Interviewer: The target is Phage-Barnase-EndoU-ColicinE5/D-RelE like nuclease 2 domain-containing protein: MDTVISVDGVPIRLTEERWFHIVENLDDMAGHYDDVLETVADPDLVLPGYRGSLIAVRNYGRKRYLFAIYRQVSCDDGFVITAYFDSKINRKRAIWKKT

The starting antibody Fv, numbered sequentially along each chain, is: VH: EVQLVESGGGLVQPGGSLRLSCAASGFTLSNYRMHWVRQAPGKGLEWVASILSKYNLTSYADSVKGRFTISADTSKNTAYLQMNSLRAEDTAVYYCARSSVKRDRRGIVYLVGLDYWGQGTLVTVSS VL: DIQMTQSPSSLSASVGDRVTITCRASQSIDNNLAWYQQKPGKAPKLLIYSASILQSGVPSRFSGSRSGTDFTLTISSLQPEDFATYYCQQYLGGPYTFGQGTKVEIK

This is the structural model for those sequences.
């Protein structure tokens, strides 16, 4: 299990269980464990997600954006829910942007 | 100019309640994590609670969980500490403080300590 | 919870002395450690964050260092205004624990 700090200063855990479920359900995520952590820690932007979750988005080139969906539970805890690549992004929904 | 001004301290009996305020100026409170830190007379510093009001995220020390509630009113740029079921061991000067995040050269966010503190407000819990 | 063991609890020193205060974390906190100075009747003041980074406006005679989970605050040449109580604090995550403090007194 590894932990990174979100743009809000909240520790976000990526557990082995969550990583296993991500790669089991999304074959193209295999090999990108560190990219998920990097995306949460250093996104290009953050979008609002479903039911209060947050979506960290980072450009990995060739119209491949990594979307890391996470939840902040308290000032001191959060966790990655899932992650995927997509080519489309709605920048107008961003609630945080890298300057 | 960043300033934090606590108020609402006073004398209260055990089992009583008190609400502390922390009025912030010189910055937008919802962009920072706010904390309450207390210091019993002649003793060291003890973290009490934190809030990130942008997302209404909180955290509490075990010694105060279930009795204290941290909150914020962003329209007044003010944080609060509601203290219920007060005990003699809650007697302390209560400080509010601010912390922030910084970004390194690579843009990765890291935490910094409590960079601004108020003057403190005394809470005395005594019969 | 992460415990911070600070030593010594107090020390006596003269102006010009080199003073060293230590904190040990009960587990890895990386560089998520701050040092504070507090004078009687006053709020604490941030001296050092990220283990070794000097806060703006703090004199260069203050420095911080880390070796694993051991952290050190050093005052290279103690000045009259440095007689105070010093606290370390970990801020990796809650509870944000402080060391018990080190009182630096005039010898």
């Amino acid at each position: 299990m590894d932990t990174v700090i979100s743009v809000d200063g909240v520790p976000i855990r990526l557990t082995e269980e969550r990583w296993f479920h991500i790669v089991e359900n999304l074959d193209d995520m295999a090999g990108h464990y560190d990219d998920v952590l990097e995306t949460v820690a250093d996104p290009d932007l953050v979008l609002p997600g479903y039911r209060g979750s947050l979506i960290a988005v980072r450009n990995y080139g060739r119209k491949r954006y990594l979307f890391a969906i996470y939840r902040q539970v308290s000032c001191d805890d959060g966790f990655v829910i899932t992650a995927y690549f997509d080519s489309k992004i709605n920048r107008k929904r961003a609630i945080w942007k890298k300057t | 100019e960043v300033q934090l001004v606590e108020s609402g301290g006073g004398l209260v009996q055990p089992g009583g309640s008190l609400r502390l305020s922390c009025a912030a100026s010189g910055f937008t409170l919802s962009n920072y994590r706010m904390h309450w830190v207390r210091q019993a007379p002649g003793k060291g510093l003890e973290w009490v609670a934190s809030i990130l009001s942008k997302y209404n995220l909180t955290s509490y020390a075990d010694s105060v969980k279930g009795r204290f509630t941290i909150s914020a009113d962003t329209s007044k740029n003010t944080a609060y500490l509601q203290m219920n079921s007060l005990r003699a061991e809650d007697t302390a000067v209560y400080y509010c403080a601010r912390s922030s995040v910084k970004r390194d050269r690579r843009g990765i966010v890291y935490l910094v300590g409590l960079d601004y503190w108020g003057q403190g407000t005394l809470v005395t819990v005594s019969s | 919870d992460i415990q911070m063991t600070q030593s010594p609890s107090s020390l006596s020193a003269s102006v010009g002395d080199r003073v060293t205060i230590t904190c040990r974390a009960s587990q890895s906190i990386d560089n998520n450690l701050a040092w504070y100075q507090q004078k009687p009747g006053k709020a604490p003041k941030l001296l050092i964050y990220s283990a070794s980074i000097l806060q703006s406006g703090v004199p260069s005679r203050f420095s911080g260092s880390r070796s694993g989970t051991d952290f050190t605050l050093t005052i290279s040449s103690l000045q009259p205004e440095d007689f105070a109580t010093y606290y370390c604090q970990q801020y990796l995550g809650g509870p944000y624990t402080f060391g018990q403090g080190t009182k630096v007194e005039i010898k």

Designer: All structures and binding outcomes here are computed predictions, with no experiment behind them.

Interviewer: Suppose H:Arg33Gln/H:Leu57Phe/H:Val109Ile were present, with H: and L: marking the binder's heavy and light chains. Would it become a poorer binder?

Designer: No, a far better one is predicted, and this mutant becomes the reference, the design that later changes build on. In CDR-H2, H:Phe57 keeps leucine's contacts with target Gln72, Ser74 and Cys75 and adds Val73. In CDR-H3, H:Ile109 reaches beyond target Val7 to Ile5 and Ala41, forming a backbone hydrogen bond with Ala41. In CDR-H1, H:Gln33 gives up arginine's bonds to target Asp8 and Asp76 but still holds the Gly9 and Cys75 backbones. Some CDR-H2 contacts disappear, while H:Lys54 gains a salt bridge to target Asp8. Broader hydrophobic packing may explain the gain, though no change is isolated.

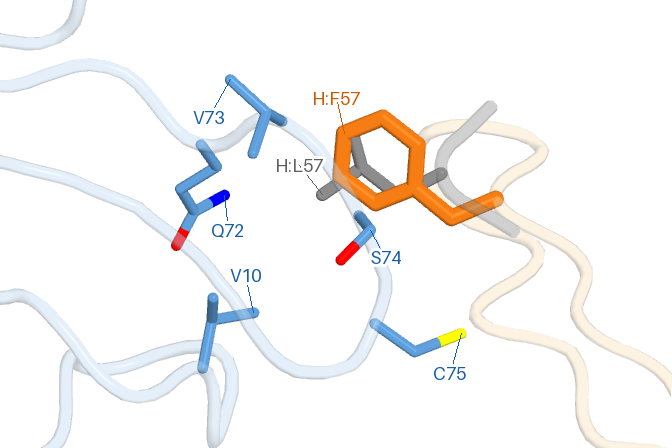
H:Leu57Phe, with the old side chain gray, the new one orange, and target Val10 and Gln72 to Cys75 blue. In every panel, a dashed line is a polar contact in that particular model; some don't hold up in repeat predictions, and the text doesn't count them.

Interviewer: Hypothetically, would H:Ile51Thr/H:Val101Tyr/H:Arg103Trp make binding worse or better?

Designer: Far worse, by prediction. In the reference, H:Arg103 in CDR-H3 forms a salt bridge with target Asp42, while H:Ile51 and H:Val101 only graze the target. The mutant cannot be placed reliably, so lost charge pairing and crowding by the new rings are only possible causes.

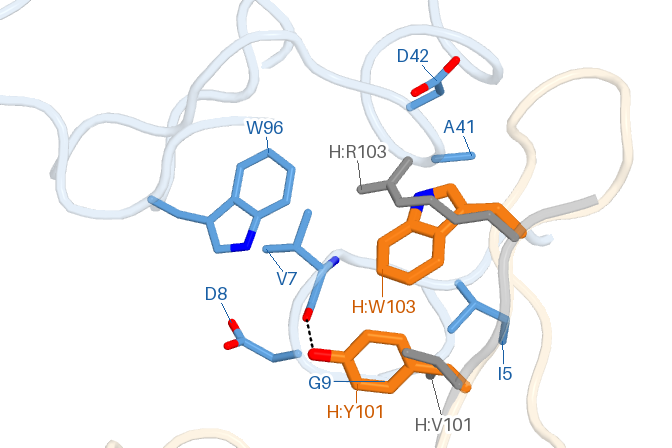
H:Arg103Trp/H:Val101Tyr with target Ile5, Gly9, Asp42 and Trp96.

Interviewer: Assume H:Tyr55Thr/H:Thr58Val were introduced. Is binding predicted to drop?

Designer: Yes, it is predicted to drop sharply. In CDR-H2, H:Tyr55 lies against target Asp8 and hydrogen bonds to it, whereas H:Thr58 just brushes target Cys75. Threonine may be too short to replace the tyrosine, but the mutant's pose is too uncertain to tell.

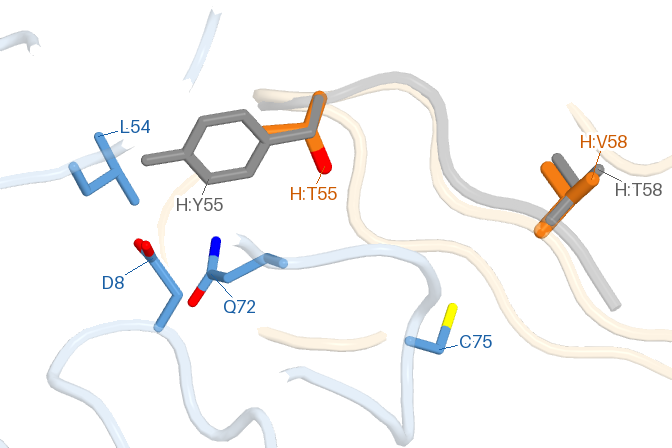
H:Tyr55Thr/H:Thr58Val laid onto the reference pose, with target Asp8, Leu54, Gln72 and Cys75.

Interviewer: Suppose H:Ser59Met/H:Tyr110Met were present. Would this be a poorer binder?

Designer: No, a better one in the predictions, and it becomes the reference. H:Ser59 in CDR-H2 hardly reaches target Cys75, but the longer, flexible methionine settles against both Cys75 and Asp76. H:Met110 only skims target Ile5, as the tyrosine does. The contacts suggest H:Met59 as the cause, although the two changes are not separated.

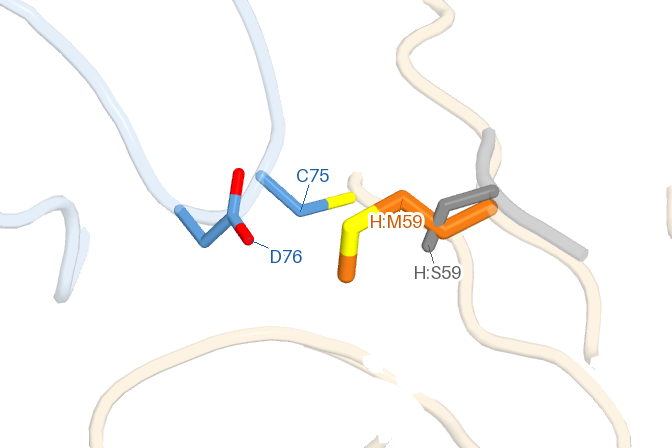
H:Ser59Met with target Cys75 and Asp76.

Interviewer: Would H:Gly107Phe/H:Ile109Asp, hypothetically, make binding worse or better?

Designer: Much worse, as modelled. H:Ile109 rests on target Ile5, Ser6, Val7 and Ala41, a largely nonpolar patch where burying aspartate's charge would probably be costly. H:Gly107 sits at the fringe of target Ala41 and Asp42, where a ring might not fit. No dependable pose emerges to check either idea.

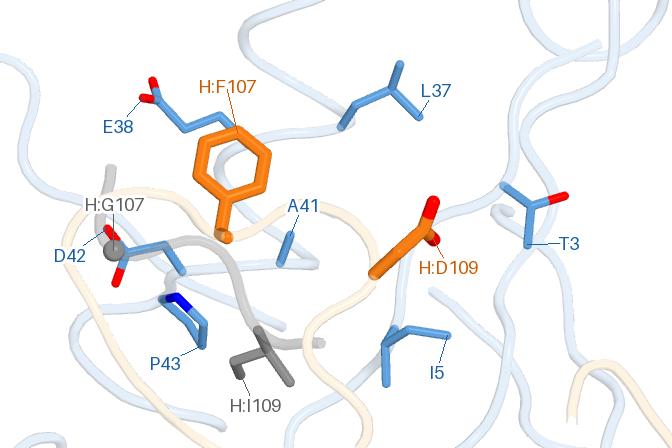
H:Ile109Asp/H:Gly107Phe laid onto the reference pose, with target Ile5, Glu38, Ala41 and Asp42.

Interviewer: Assume H:Leu111Phe/L:Gly94Glu were introduced. Does predicted binding fall?

Designer: Yes, steeply. H:Leu111 in CDR-H3 contacts target Ile5 and Gly9, and phenylalanine keeps only Gly9. In CDR-L3, L:Glu94 retains the backbone hydrogen bond to target Asp76 but brings a negative charge near that acid. Poorer packing, repulsion or both could be responsible.

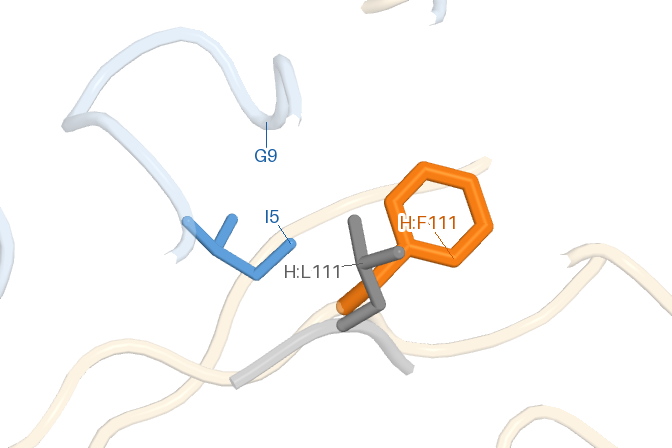
H:Leu111Phe with target Ile5 and Gly9.

Interviewer: Suppose the binder carried H:Thr58Leu/H:Gly107Arg/H:Ile108Ser. Would it be a poorer one?

Designer: Yes, a poorer one is predicted. H:Arg107 gains contact with target Asp42, but H:Ser108 loses most of isoleucine's packing against target Ala41. H:Leu58 stays as peripheral as the threonine. The lost nonpolar contact may outweigh what arginine adds.

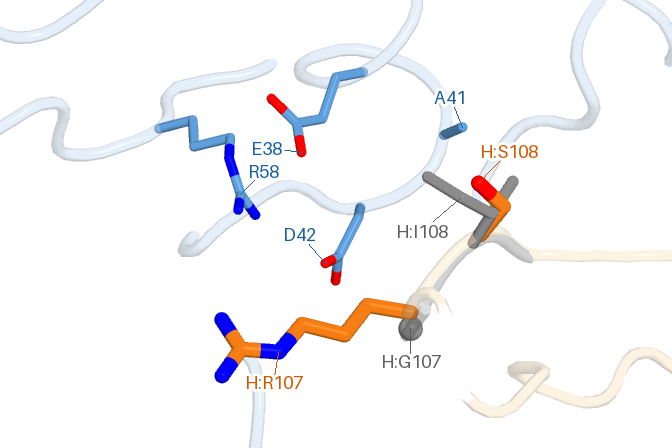
H:Gly107Arg/H:Ile108Ser with target Glu38, Ala41, Asp42 and Arg58.

Interviewer: Hypothetically, would H:Ile51Asn/H:Ile108Val/L:Gly94Ile weaken binding or strengthen it?

Designer: It is expected to weaken it greatly. The binder shifts, and none of the new residues keeps a stable contact. The packing of H:Ile108 on target Ala41 goes, as do the contacts of L:Gly94 and H:Met59 with target Asp76. With the whole pose moving, no single change can be blamed.

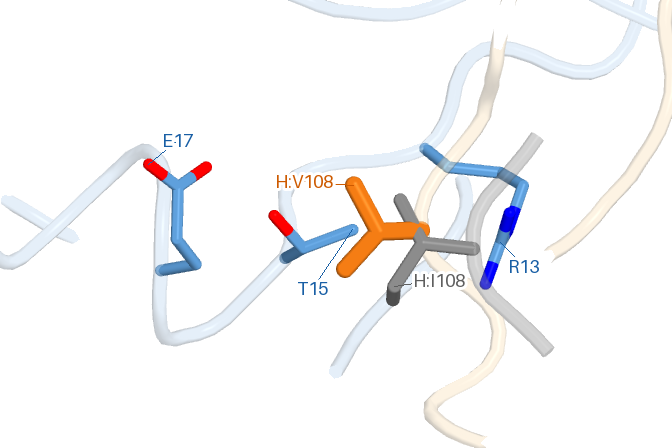
H:Ile108Val, with the reference laid onto the new pose, and target Arg13, Thr15 and Glu17.

Interviewer: Assume H:Val101Arg/H:Arg103Phe were introduced. Is binding predicted to drop?

Designer: Yes, a large drop is predicted. Unlike the marginal valine, H:Arg101 lies along target Val7, Asp8 and Gly9 and bonds to the Val7 backbone. However, H:Phe103 cannot keep the salt bridge to target Asp42, and H:Ile109 loses target Ser6. The new contacts apparently fail to compensate.

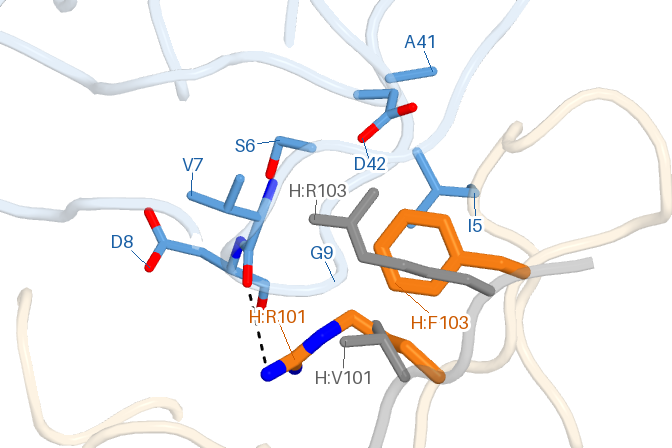
H:Val101Arg/H:Arg103Phe with target Ile5 to Gly9, Ala41 and Asp42.

Interviewer: Suppose H:Tyr55Arg/L:Tyr96Arg were present. Would binding be poorer?

Designer: Yes, poorer as computed. H:Arg55 forms a salt bridge with target Asp8 in place of tyrosine's hydrogen bond and packing. L:Arg96, like the tyrosine it replaces, only grazes target Cys75 and Asp76. The ring of H:Tyr55 may be worth more than a charge pair, though the light-chain change could also contribute.

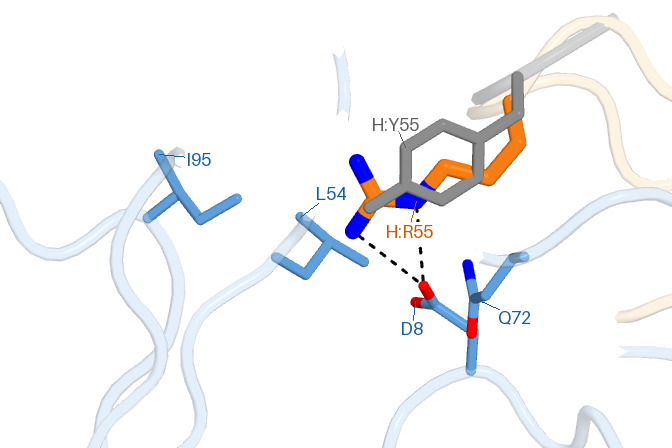
H:Tyr55Arg with target Asp8, Leu54, Gln72 and Ile95.

Interviewer: Would H:Arg103Ile/L:Gly93Val make this binder worse or better?

Designer: Far worse, the predictions say. H:Ile103 loses the salt bridge to target Asp42 and finds no lasting contact, while L:Val93 remains at the edge of target Asp76. L:Leu92 picks up target Pro11, but H:Gln33 loses its bond to target Gly9. The missing polar bonds are a plausible cause.

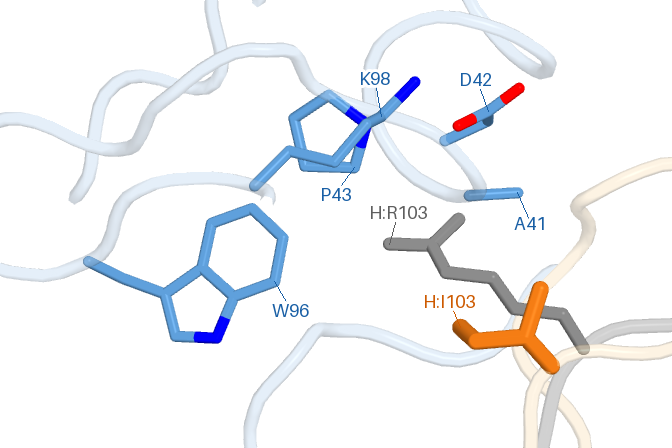
H:Arg103Ile with target Ala41, Asp42, Trp96 and Lys98.

Interviewer: Assume H:Phe57Ile/H:Gly107Thr were introduced. Is a drop expected?

Designer: Yes, binding is expected to drop heavily. H:Ile57 misses target Val73, which the ring covers, and H:Thr107 scarcely meets target Asp42. Contacts appear elsewhere with target Asp8 and Ile95, but the H:Lys54 salt bridge goes, and target Ala41 loses both the H:Ile108 packing and the H:Ile109 backbone bond. Both CDR-H2 and CDR-H3 seem disturbed.

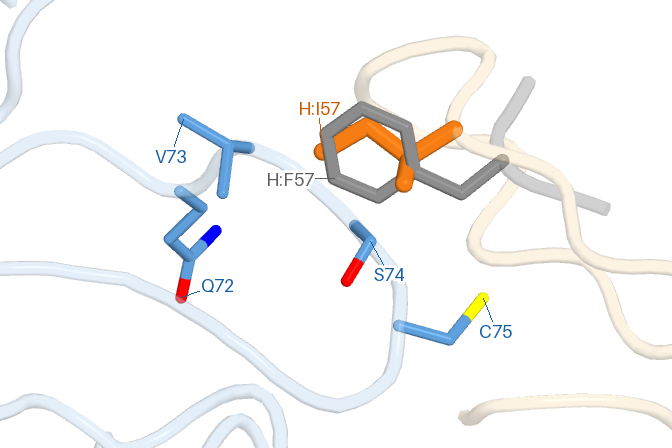
H:Phe57Ile with target Gln72, Val73, Ser74 and Cys75.

Interviewer: Suppose H:Gln33Arg/H:Gly107Arg were present. Would this become a poorer binder?

Designer: Yes, a far poorer one by prediction. H:Arg33 keeps glutamine's backbone contacts and restores the salt bridge to target Asp76, which also gains a hydrogen bond from L:Tyr96. H:Arg107 hardly engages the target. Meanwhile H:Ile109 loses target Ser6 and its backbone bond to Ala41, and H:Leu111 loses target Ile5. The seating of CDR-H3 may matter more than the recovered salt bridge.

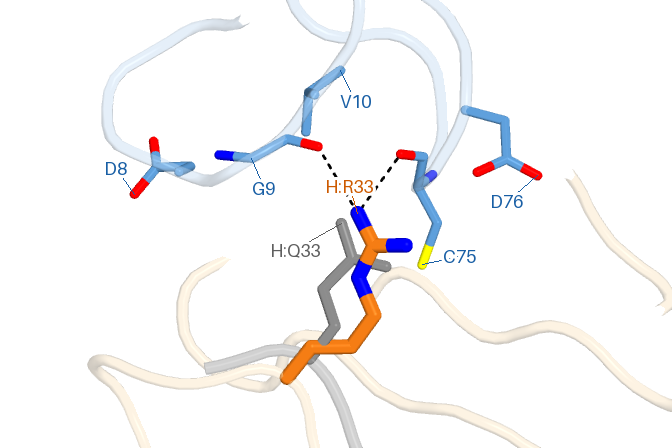
H:Gln33Arg with target Asp8, Gly9, Cys75 and Asp76.

Interviewer: Hypothetically, would H:Ile108Phe/H:Ile109Leu make binding worse or better?

Designer: Better, as modelled, and this mutant becomes the reference. Where isoleucine packs only against target Ala41, H:Phe108 spreads across Val4 and the helix residues Glu38 and Ala41. H:Leu109 gives up target Ser6 but keeps Ile5, Val7 and Ala41, backbone bond included. The ring's wider coverage is a likely reason, though leucine may share the credit.

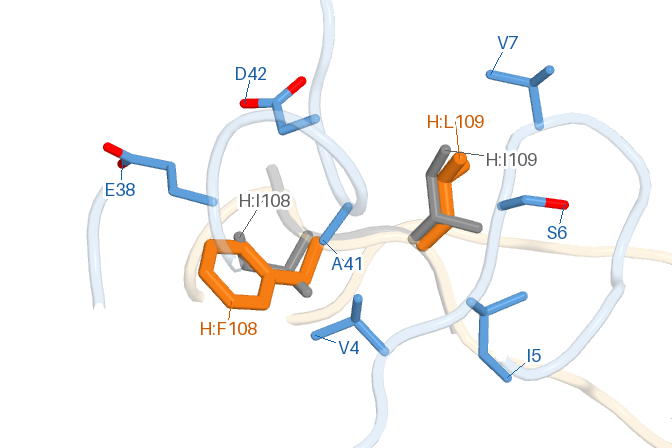
H:Ile109Leu/H:Ile108Phe with target Val4 to Val7, Glu38 and Ala41.

Interviewer: Assume H:Gly107Ser/H:Leu109Ile/L:Tyr96Phe were introduced. Is binding predicted to drop?

Designer: Yes, it is predicted to fall a long way, and the contacts do not explain why. H:Ile109 keeps leucine's partners, while H:Ser107 and L:Phe96 remain marginal. Glycine might permit a loop shape that other residues disfavor, but that is conjecture.

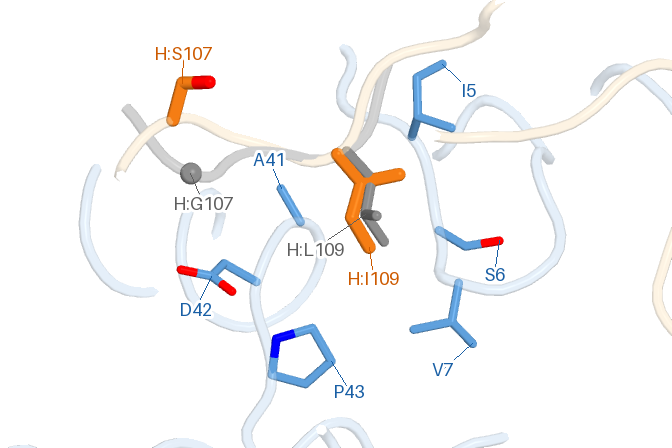
H:Leu109Ile/H:Gly107Ser with target Ile5, Val7, Ala41 and Asp42.

Interviewer: Suppose H:Phe57Tyr/H:Arg103Lys/H:Gly107Ser were present. Would the binder be poorer?

Designer: Yes, much poorer in the predictions. H:Tyr57 gains a hydrogen bond to the backbone of target Gln72 but loses Val73. H:Lys103 preserves the salt bridge to target Asp42, and H:Ser107 loses even glycine's faint contact. Keeping that bridge is apparently not enough. Every mutant replacing H:Gly107 fares worse, although always alongside other changes.

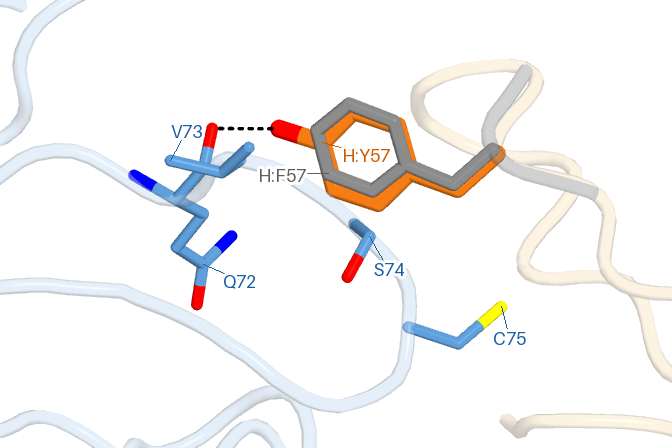
H:Phe57Tyr with target Gln72, Val73, Ser74 and Cys75.

Interviewer: Hypothetically, would H:Gln33Arg/H:Phe108Pro/H:Leu109Pro make binding worse or better?

Designer: Far worse, as computed. H:Pro108 loses all of the ring's packing. H:Pro109 touches only target Ala41 and loses the backbone bond, perhaps because proline has no amide hydrogen and constrains the loop. H:Arg33 and L:Tyr96 regain their bonds to target Asp76, but H:Arg103 trades its salt bridge with target Asp42 for contact with Val7.

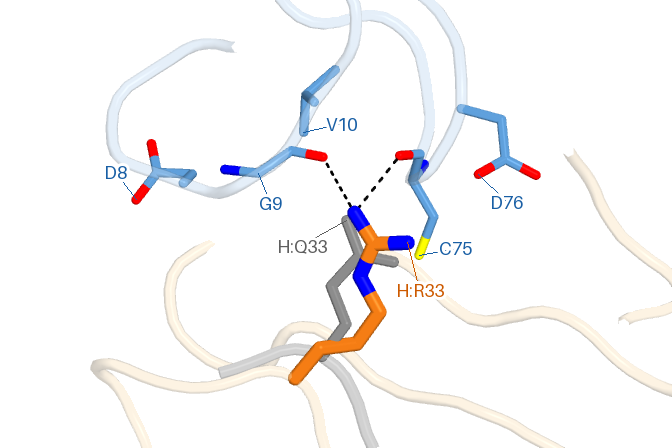
H:Gln33Arg with target Asp8, Gly9, Val10, Cys75 and Asp76.

Interviewer: Which design is best overall?

Designer: The one carrying H:Arg33Gln/H:Leu57Phe/H:Ser59Met/H:Ile108Phe/H:Val109Leu/H:Tyr110Met. It is predicted to bind far better than the start, with a confidently modelled interface.

Its sequence is: VH: EVQLVESGGGLVQPGGSLRLSCAASGFTLSNYQMHWVRQAPGKGLEWVASILSKYNFTMYADSVKGRFTISADTSKNTAYLQMNSLRAEDTAVYYCARSSVKRDRRGFLMLVGLDYWGQGTLVTVSS VL: DIQMTQSPSSLSASVGDRVTITCRASQSIDNNLAWYQQKPGKAPKLLIYSASILQSGVPSRFSGSRSGTDFTLTISSLQPEDFATYYCQQYLGGPYTFGQGTKVEIK

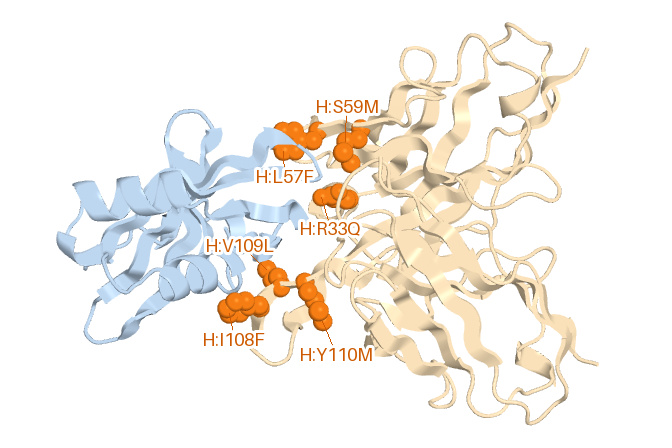
The final complex, with the target pale blue, the binder pale orange and side chains that differ from the start as orange spheres.

Interviewer: What does this target want from a binder?

Designer: The predictions favor hydrophobic coverage of two patches, though individual preferences are inferred from combined changes. Target Val4, Ile5, Val7, Glu38 and Ala41 suit an aromatic H:Phe108, leucine or isoleucine at H:109 with its backbone bonded to Ala41, and an aliphatic H:Leu111. Target Gln72 to Asp76 suits the plain ring of H:Phe57 and the reach of H:Met59.

Around these patches, they favor polar anchors: H:Gln33 on the backbones of target Gly9 and Cys75, H:Lys54 and H:Tyr55 on target Asp8, H:Arg103 on target Asp42, and the L:Gly94 backbone on target Asp76.

They disfavor mutants that put serine or proline at H:108, put aspartate or proline at H:109, or replace H:Tyr55, H:Arg103, H:Gly107 or L:Gly94. An added salt bridge or hydrogen bond is not predicted to pay here when established packing is lost with it.